Designing a minibinder against a Hypocreales thioesterase

How can a small protein hold on to a surface that is largely greasy but interrupted by polar groups? This site on a thioesterase from Hypocreales mixes aromatic, aliphatic and methionine side chains with charged ones, across strands, helices and a loop. A binder must cover the nonpolar parts without crowding them or stranding polar atoms away from water. All structures and binding effects described here come from computation, not from experiment.

Target sequence: MYNRKEFTELMSPRGIGLILASIRTDYKFPMTFPDQVTVLHKLVTKPDSTSDKVLMEAVAYSHKHKRPAARFFEDIAVYDYRAAKKAPLKPFMVEEMQVMYELQDQRRHQTESKVQELLQSMEELEV

Starting binder, 65 residues: SIRVTIRQLEDGEIEARIELDDVTIIFRFPPDLDLHSVIASVLPFVFFLRKKFGKLVLNVHIDLE

Backbone model:
């Protein structure tokens, strides 16, 4: 693949990077130009000191069609390019991602509450 | 914050451009690759840029131009 993520500017001279180990995509409908797309990410699991990968779920929302166009499930590995092998998450990465996980949990609850309020309002209009 | 744009170039290839402060990353993809696959390929690097610059990125806005 011509675009296999040859990003020397992304890679620290110290050699730690992220590699997409696997991906699953649930297609809802094809996206086309032009559009504006919002991608909402979440960590699937809270990592710990033994984690050597990050599991992510993402939803791509199409503003032109006003609905989700795709969901992605990504297995992202941490790779040590100097050692040429997978590496565990560094301690500061674990700490940051644990904070991110807690923040996304708070945002998810807030969003779910807003969606429930909207759905209830729509039911009242239909009755 | 991060700016992501995806556009089709004159030669038909798809360009994805990720801009964060003083860093710009450019991906090129075959012209027949679906946009779902393009987006999926660039998303992991949003996390790498976030880590390097210390910014939390839960929502990514992408302009399909």
């Amino acid at each position: 693949m011509y675009n296999r993520k040859e990003f020397t500017e992304l890679m620290s001279p110290r050699g730690i990077g992220l590699i997409l180990a696997s991906i699953r995509t649930d297609y809802k409908f094809p996206m086309t130009f032009p559009d504006q797309v919002t991608v909402l990410h979440k960590l699937v699991t809270k990592p710990d000191s033994t984690s050597d990968k990050v599991l992510m779920e993402a939803v791509a929302y199409s503003h032109k069609h006003k609905r989700p166009a795709a969901r992605f499930f990504e297995d992202i590995a941490v790779y040590d390019y100097r050692a040429a092998k997978k590496a565990p998450l560094k301690p500061f990465m674990v700490e940051e991602m644990q904070v991110m996980y807690e923040l996304q949990d708070q945002r998810r609850h807030q969003t779910e509450s807003k969606v429930q309020e909207l759905l209830q309002s729509m039911e009242e209009l239909e009755v | 914050s991060i700016r992501v744009t995806i556009r089709q170039l004159e030669d038909g290839e798809i360009e994805a451009r990720i801009e964060l402060d003083d860093v710009t990353i450019i991906f090129r993809f075959p012209p027949d690759l679906d946009l779902h696959s393009v987006i999926a390929s660039v998303l992991p690097f949003v996390f790498f840029l976030r880590k390097k610059f210390g910014k939390l990125v839960l929502n990514v806005h992408i302009d399909l131009e």

The starting binder lays its helix across the site and pairs its last strand with a target strand. Each variant is made from the best design so far and compared with it. Mutations always refer to the binder.

Variant 1. With Q8E, I25M and L64M, predicted binding is about equal to that of the starting design. Binder E8 still rests on target F33, and M25 trades target L10 for M11. M64 keeps its backbone hydrogen bonding to target D35 and also reaches M31. These look like exchanges of comparable contacts, and none is kept.

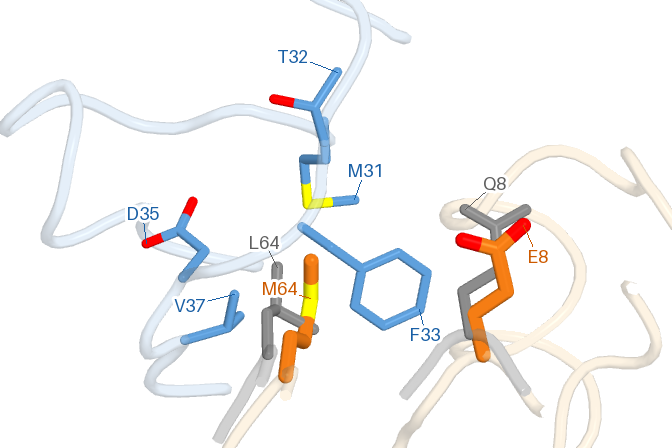
L64M and Q8E near target M31, F33, D35 and V37, with old side chains in gray, new ones in orange and target residues in blue. Each close-up shows one of several predicted models, with close polar atoms joined by dashes; the description keeps to bonds found in a majority of the models.

Variant 2. Together, F27W and L43F are estimated to diminish binding. On the binder's third strand, W27 loses the contact that phenylalanine made with target F7. In the helix, F43 adds target A58 and E74 to leucine's V39, H41 and F72. Either larger ring could be at fault, and both are dropped.

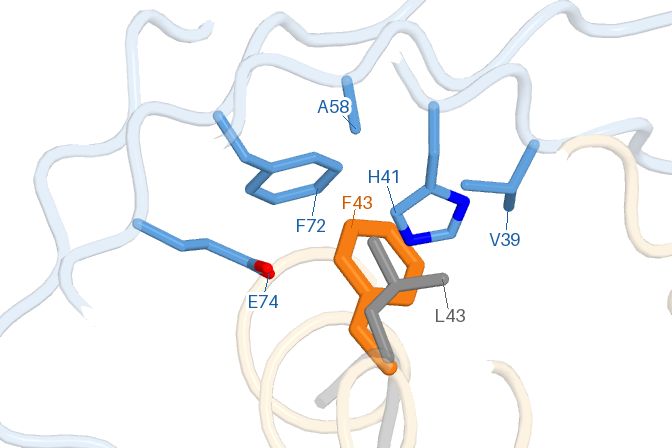
L43F with target V39, H41, A58, F72 and E74.

Variant 3. I39L underperforms the starting design in the predictions and is discarded. Both isomers pack from the binder's helix against target M31 and F72, so the contacts do not explain the loss. Isoleucine's branching may simply fit this space better.

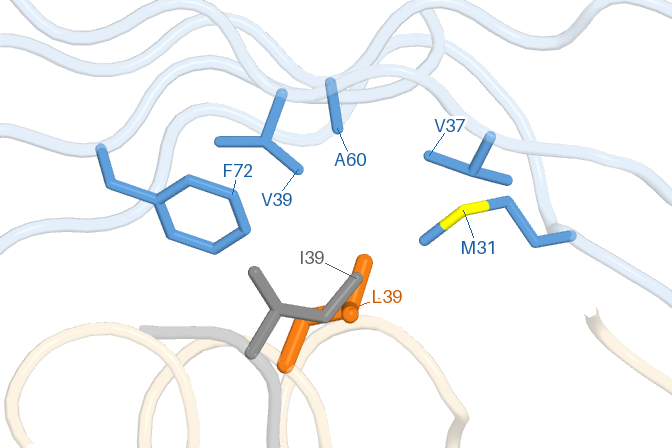
I39L with target M31, V37, V39 and F72.

Variant 4. Once L43I and F48L are introduced, the binder is expected to be neither tighter nor weaker. In its helix, I43 gives up target F72, while L48 keeps target L18 and adds I76. A small loss may offset a small gain, and neither mutation is retained.

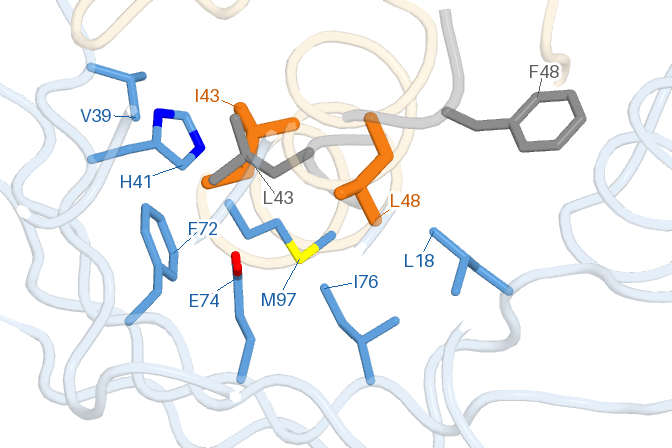
L43I and F48L with target L18, V39, H41, F72 and I76.

Variant 5. With I6F, R50S and L58F, the modelled complex stays about as strong as before. Binder F6 covers target F33 as isoleucine did, and position 50 has no lasting contact either way. In the binder's loop, F58 swaps target M100 for Q104 and R107, keeping its backbone pairing with H41 but losing another hydrogen bond to that residue. The set is left behind.

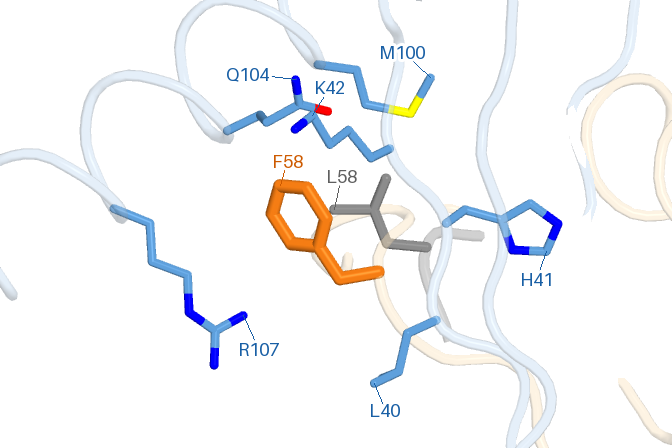
L58F with target H41, M100, Q104 and R107.

Variant 6. If you make R7L and L64F, predicted binding goes down, so neither is kept. Binder R7 only grazed target F33, whereas L64 sat among F33, D35 and V37 at the end of the paired strand. A rigid ring might crowd that spot, but the variant cannot be placed reliably and the cause remains open.

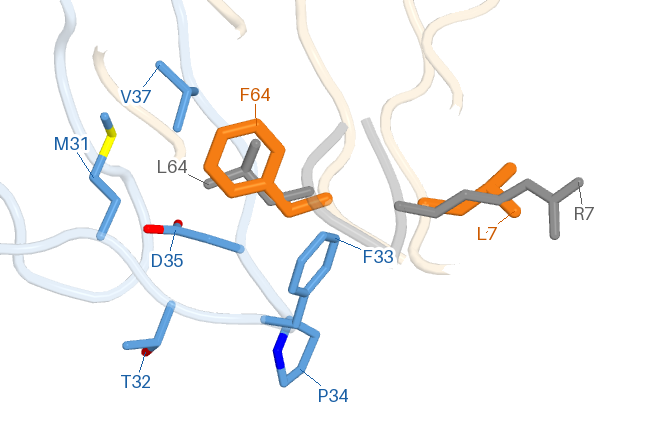
L64F and R7L near target M31, F33, D35 and V37.

Variant 7. With F47L and E65P, binding is likely far worse, and both are discarded. Binder F47 had packed against target M56 and M100, while terminal E65 only brushed F33 and P34. Leucine may underfill the ring's space, or proline may distort the strand's end. No dependable binding geometry emerges to help tell these apart.

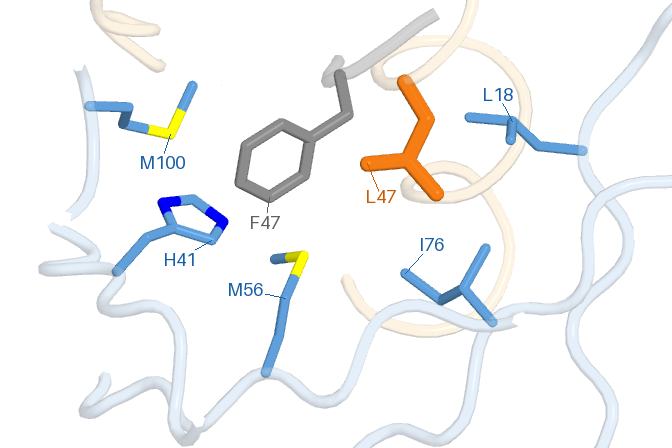
F47L, with the variant laid onto the earlier design's pose, near target L18, H41, M56 and M100.

Variant 8. F29P with F45N is estimated to leave binding essentially unchanged. Binder position 29 loses target N3, and helix position 45 exchanges packing on target F7 for a glancing touch of M11. Binder I14 newly meets target F33. The two rings appear dispensable in this design, though the mutations are not adopted.

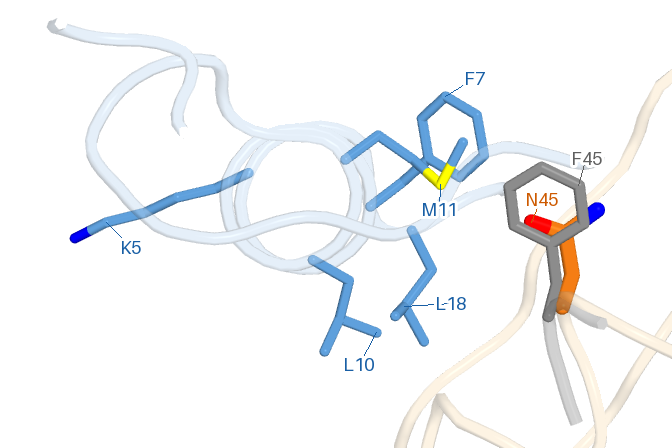
F45N with target F7, L10, M11 and L18.

Variant 9. I6T falls short of the starting design in predicted binding and is dropped. On the binder's first strand, I6 lay against target F33, a contact that phenylalanine preserved in variant 5. The threonine variant's placement is uncertain, but a smaller, more polar side chain plausibly covers that ring poorly.

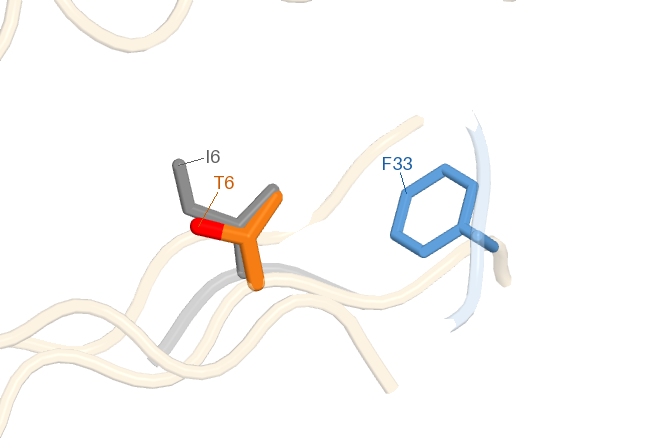
I6T with target F33.

Variant 10. Once R50V is introduced, computed affinity is about the same. Neither arginine nor valine at this binder loop position makes lasting contact with the target, so removing the charge probably matters little. R50 stays.

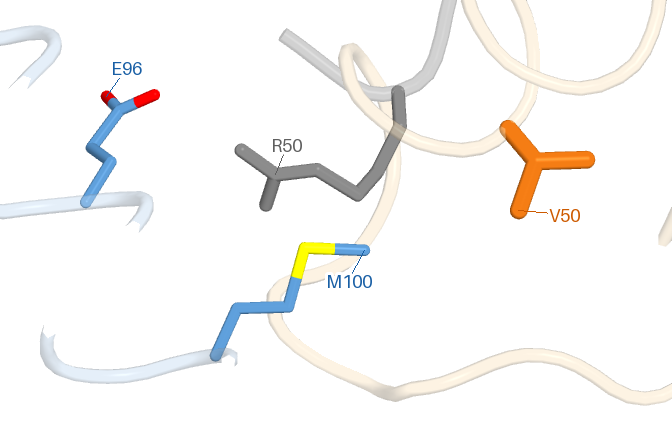
R50V with target E96 and M100.

Variant 11. S41Q leaves the predicted strength of the complex much as it was. Serine in the binder's helix has no persistent target partner, and the longer glutamine only skims target R4 and F7, apparently too lightly to help. It is not kept.

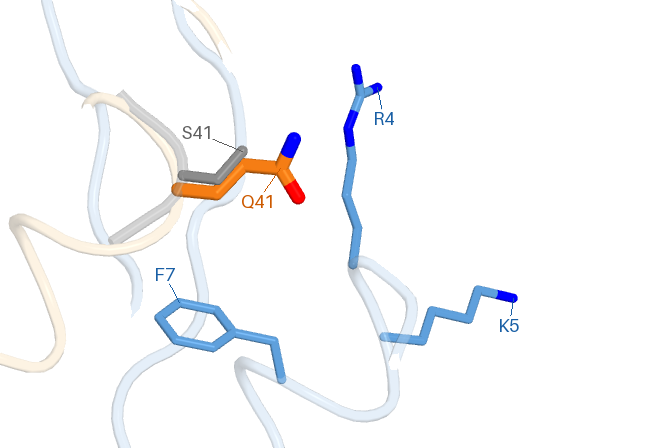
S41Q with target R4, K5 and F7.

Variant 12. If you make S41D and R50I, predicted binding stays put. Binder D41 now packs against target R4 and forms a salt bridge with it, while I50, like arginine, finds no regular partner. The charge pair may only repay the cost of shedding water. Neither mutation is carried forward.

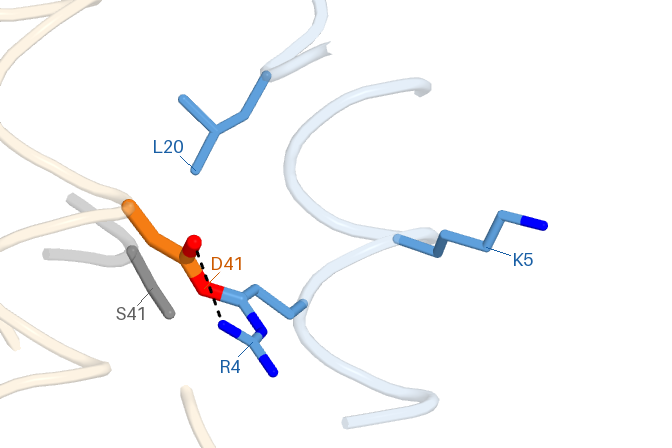
S41D with target R4, K5 and L20.

Variant 13. With H36V, binding is likely better, and this becomes the best design so far. Near the start of the binder's helix, histidine packed on target Y27, P30, M31 and A70 and hydrogen bonded to the backbone of F29 and A69. Valine gives up those bonds and P30, keeps the other packing and adds F72. Binder S37 also gains a hydrogen bond to target Y27. A compact nonpolar group seems to suit this hydrophobic patch better than a polar ring.

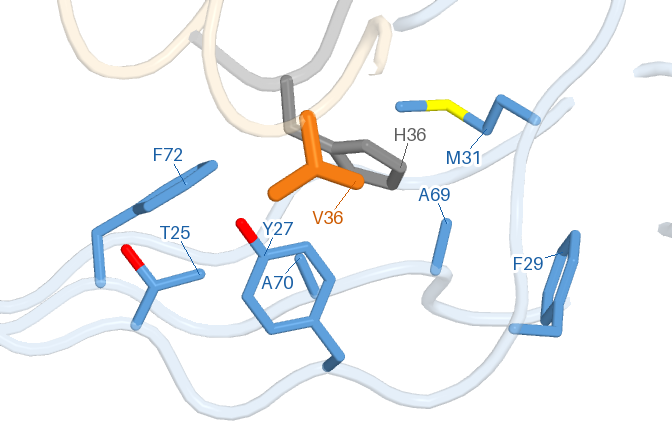
H36V with target Y27, F29, M31, A69, A70 and F72.

Variant 14. K52G and V57P together are estimated to boost binding, and both join H36V. In the loop after the binder's helix, G52 gives up lysine's packing on target L10 and only brushes Y2, while P57, like valine, has no stable contact. The binder shifts, bringing its F47 and V60 against target H41 as L43 leaves it. Glycine allows unusual backbone angles and proline restricts them, so loop shape may explain the gain, though neither can be credited alone.

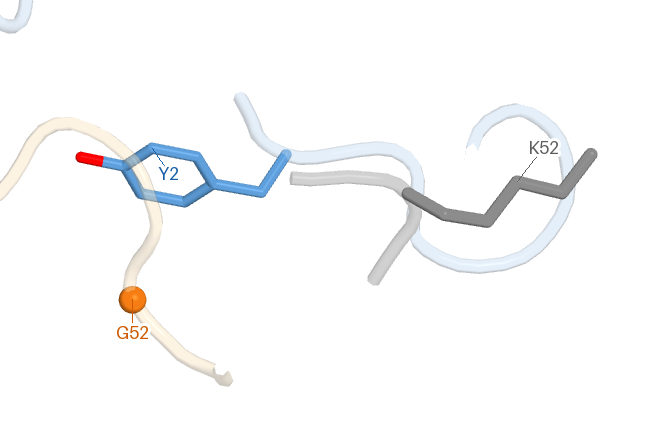
K52G, with the old binder laid onto the new pose, near target Y2.

Variant 15. I25L is predicted to match the best design so far. Both side chains reach from the binder's third strand to target M11, a contact that seems indifferent to their branching. I25 stays.

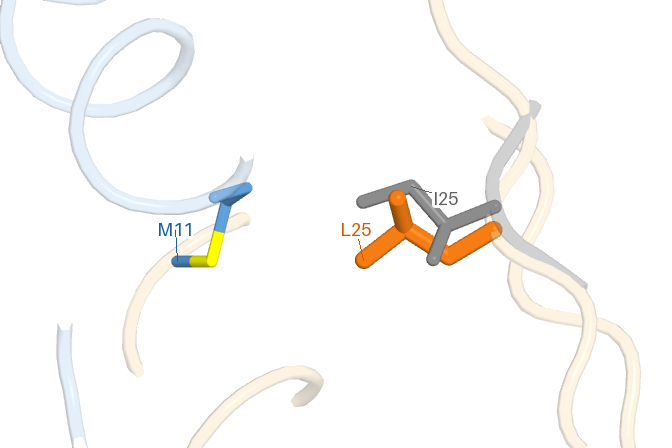
I25L with target M11.

Variant 16. Once F53Y is introduced, the binder is expected to hold about as tightly as before. Its loop residue F53 packed on target F7, M97 and M100, whereas tyrosine only grazes M1 and Y2. The contacts do not explain why losing that packing costs so little. F53 is retained.

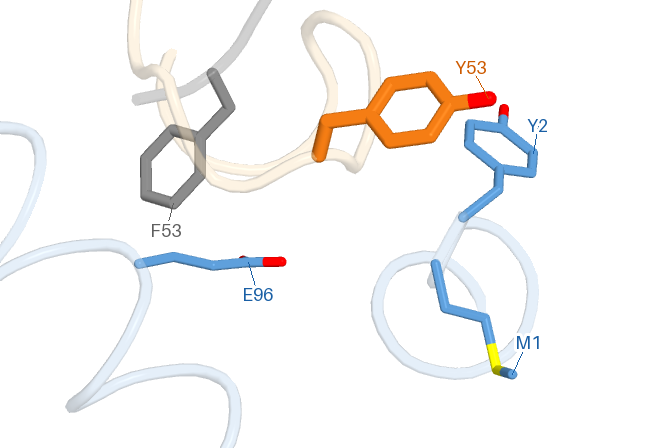
F53Y, with the old binder laid onto the new pose, near target M1, Y2 and E96.

Variant 17. Owing to L43A, N59P and H61R together, the modelled complex strengthens, and all three are kept. Binder A43 retains target V39 but leaves F72, P59 retains L40 but leaves T38, and R61 trades Q36 for light contact with V37 and T38. Binder F48 gains target M56, while L58 loses its backbone pairing with target H41. Alanine may let the helix settle and proline may stiffen the approach to the last strand, but their contributions cannot be separated.

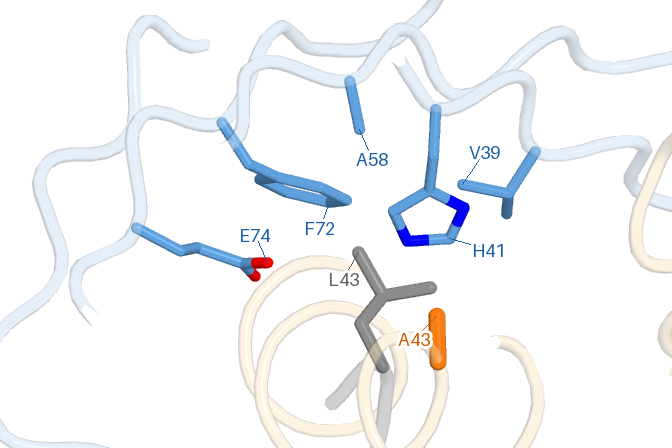
L43A with target V39, H41, A58, F72 and E74.

The best design overall carries H36V, L43A, K52G, V57P, N59P and H61R. It is predicted to bind far better than the starting design, with a confidently modelled interface.

Final binder: SIRVTIRQLEDGEIEARIELDDVTIIFRFPPDLDLVSVIASVAPFVFFLRKGFGKLPLPVRIDLE

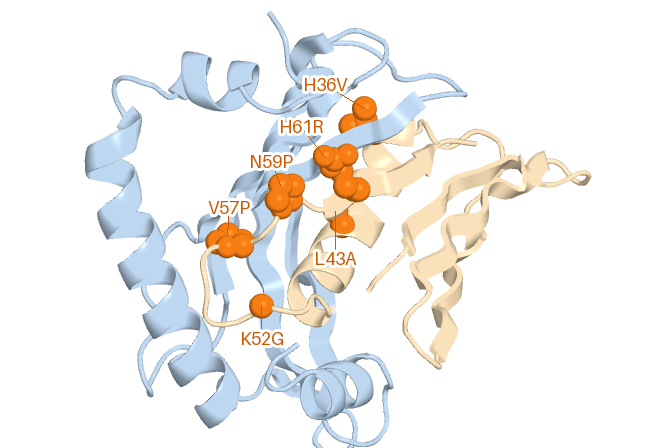
The final complex, with the target in pale blue, the binder in pale orange and side chains that differ from the start as orange spheres.

For this target, the predictions favor well-fitted nonpolar packing beside a paired strand. The backbones of binder V60, I62 and L64 pair with target V39, V37 and D35. Around target Y27, M31 and F72, valine is preferred to histidine at binder position 36, and isoleucine to leucine at 39. Target F33 appears to want a sizeable hydrophobic partner at binder position 6.

Further along the helix, binder F47 meets target H41, M56 and M100, and F48 meets a broad patch including L18, V54, M56 and I76, although leucine was tolerated at 48 in an earlier combination. Small A43 and a loop containing G52, P57 and P59 are favored as parts of sets.

The predictions argue against I6T and I39L individually, and against the pairs F27W with L43F, R7L with L64F and especially F47L with E65P. They show no clear benefit from the changes tried at binder positions 41 and 50, even with a new salt bridge.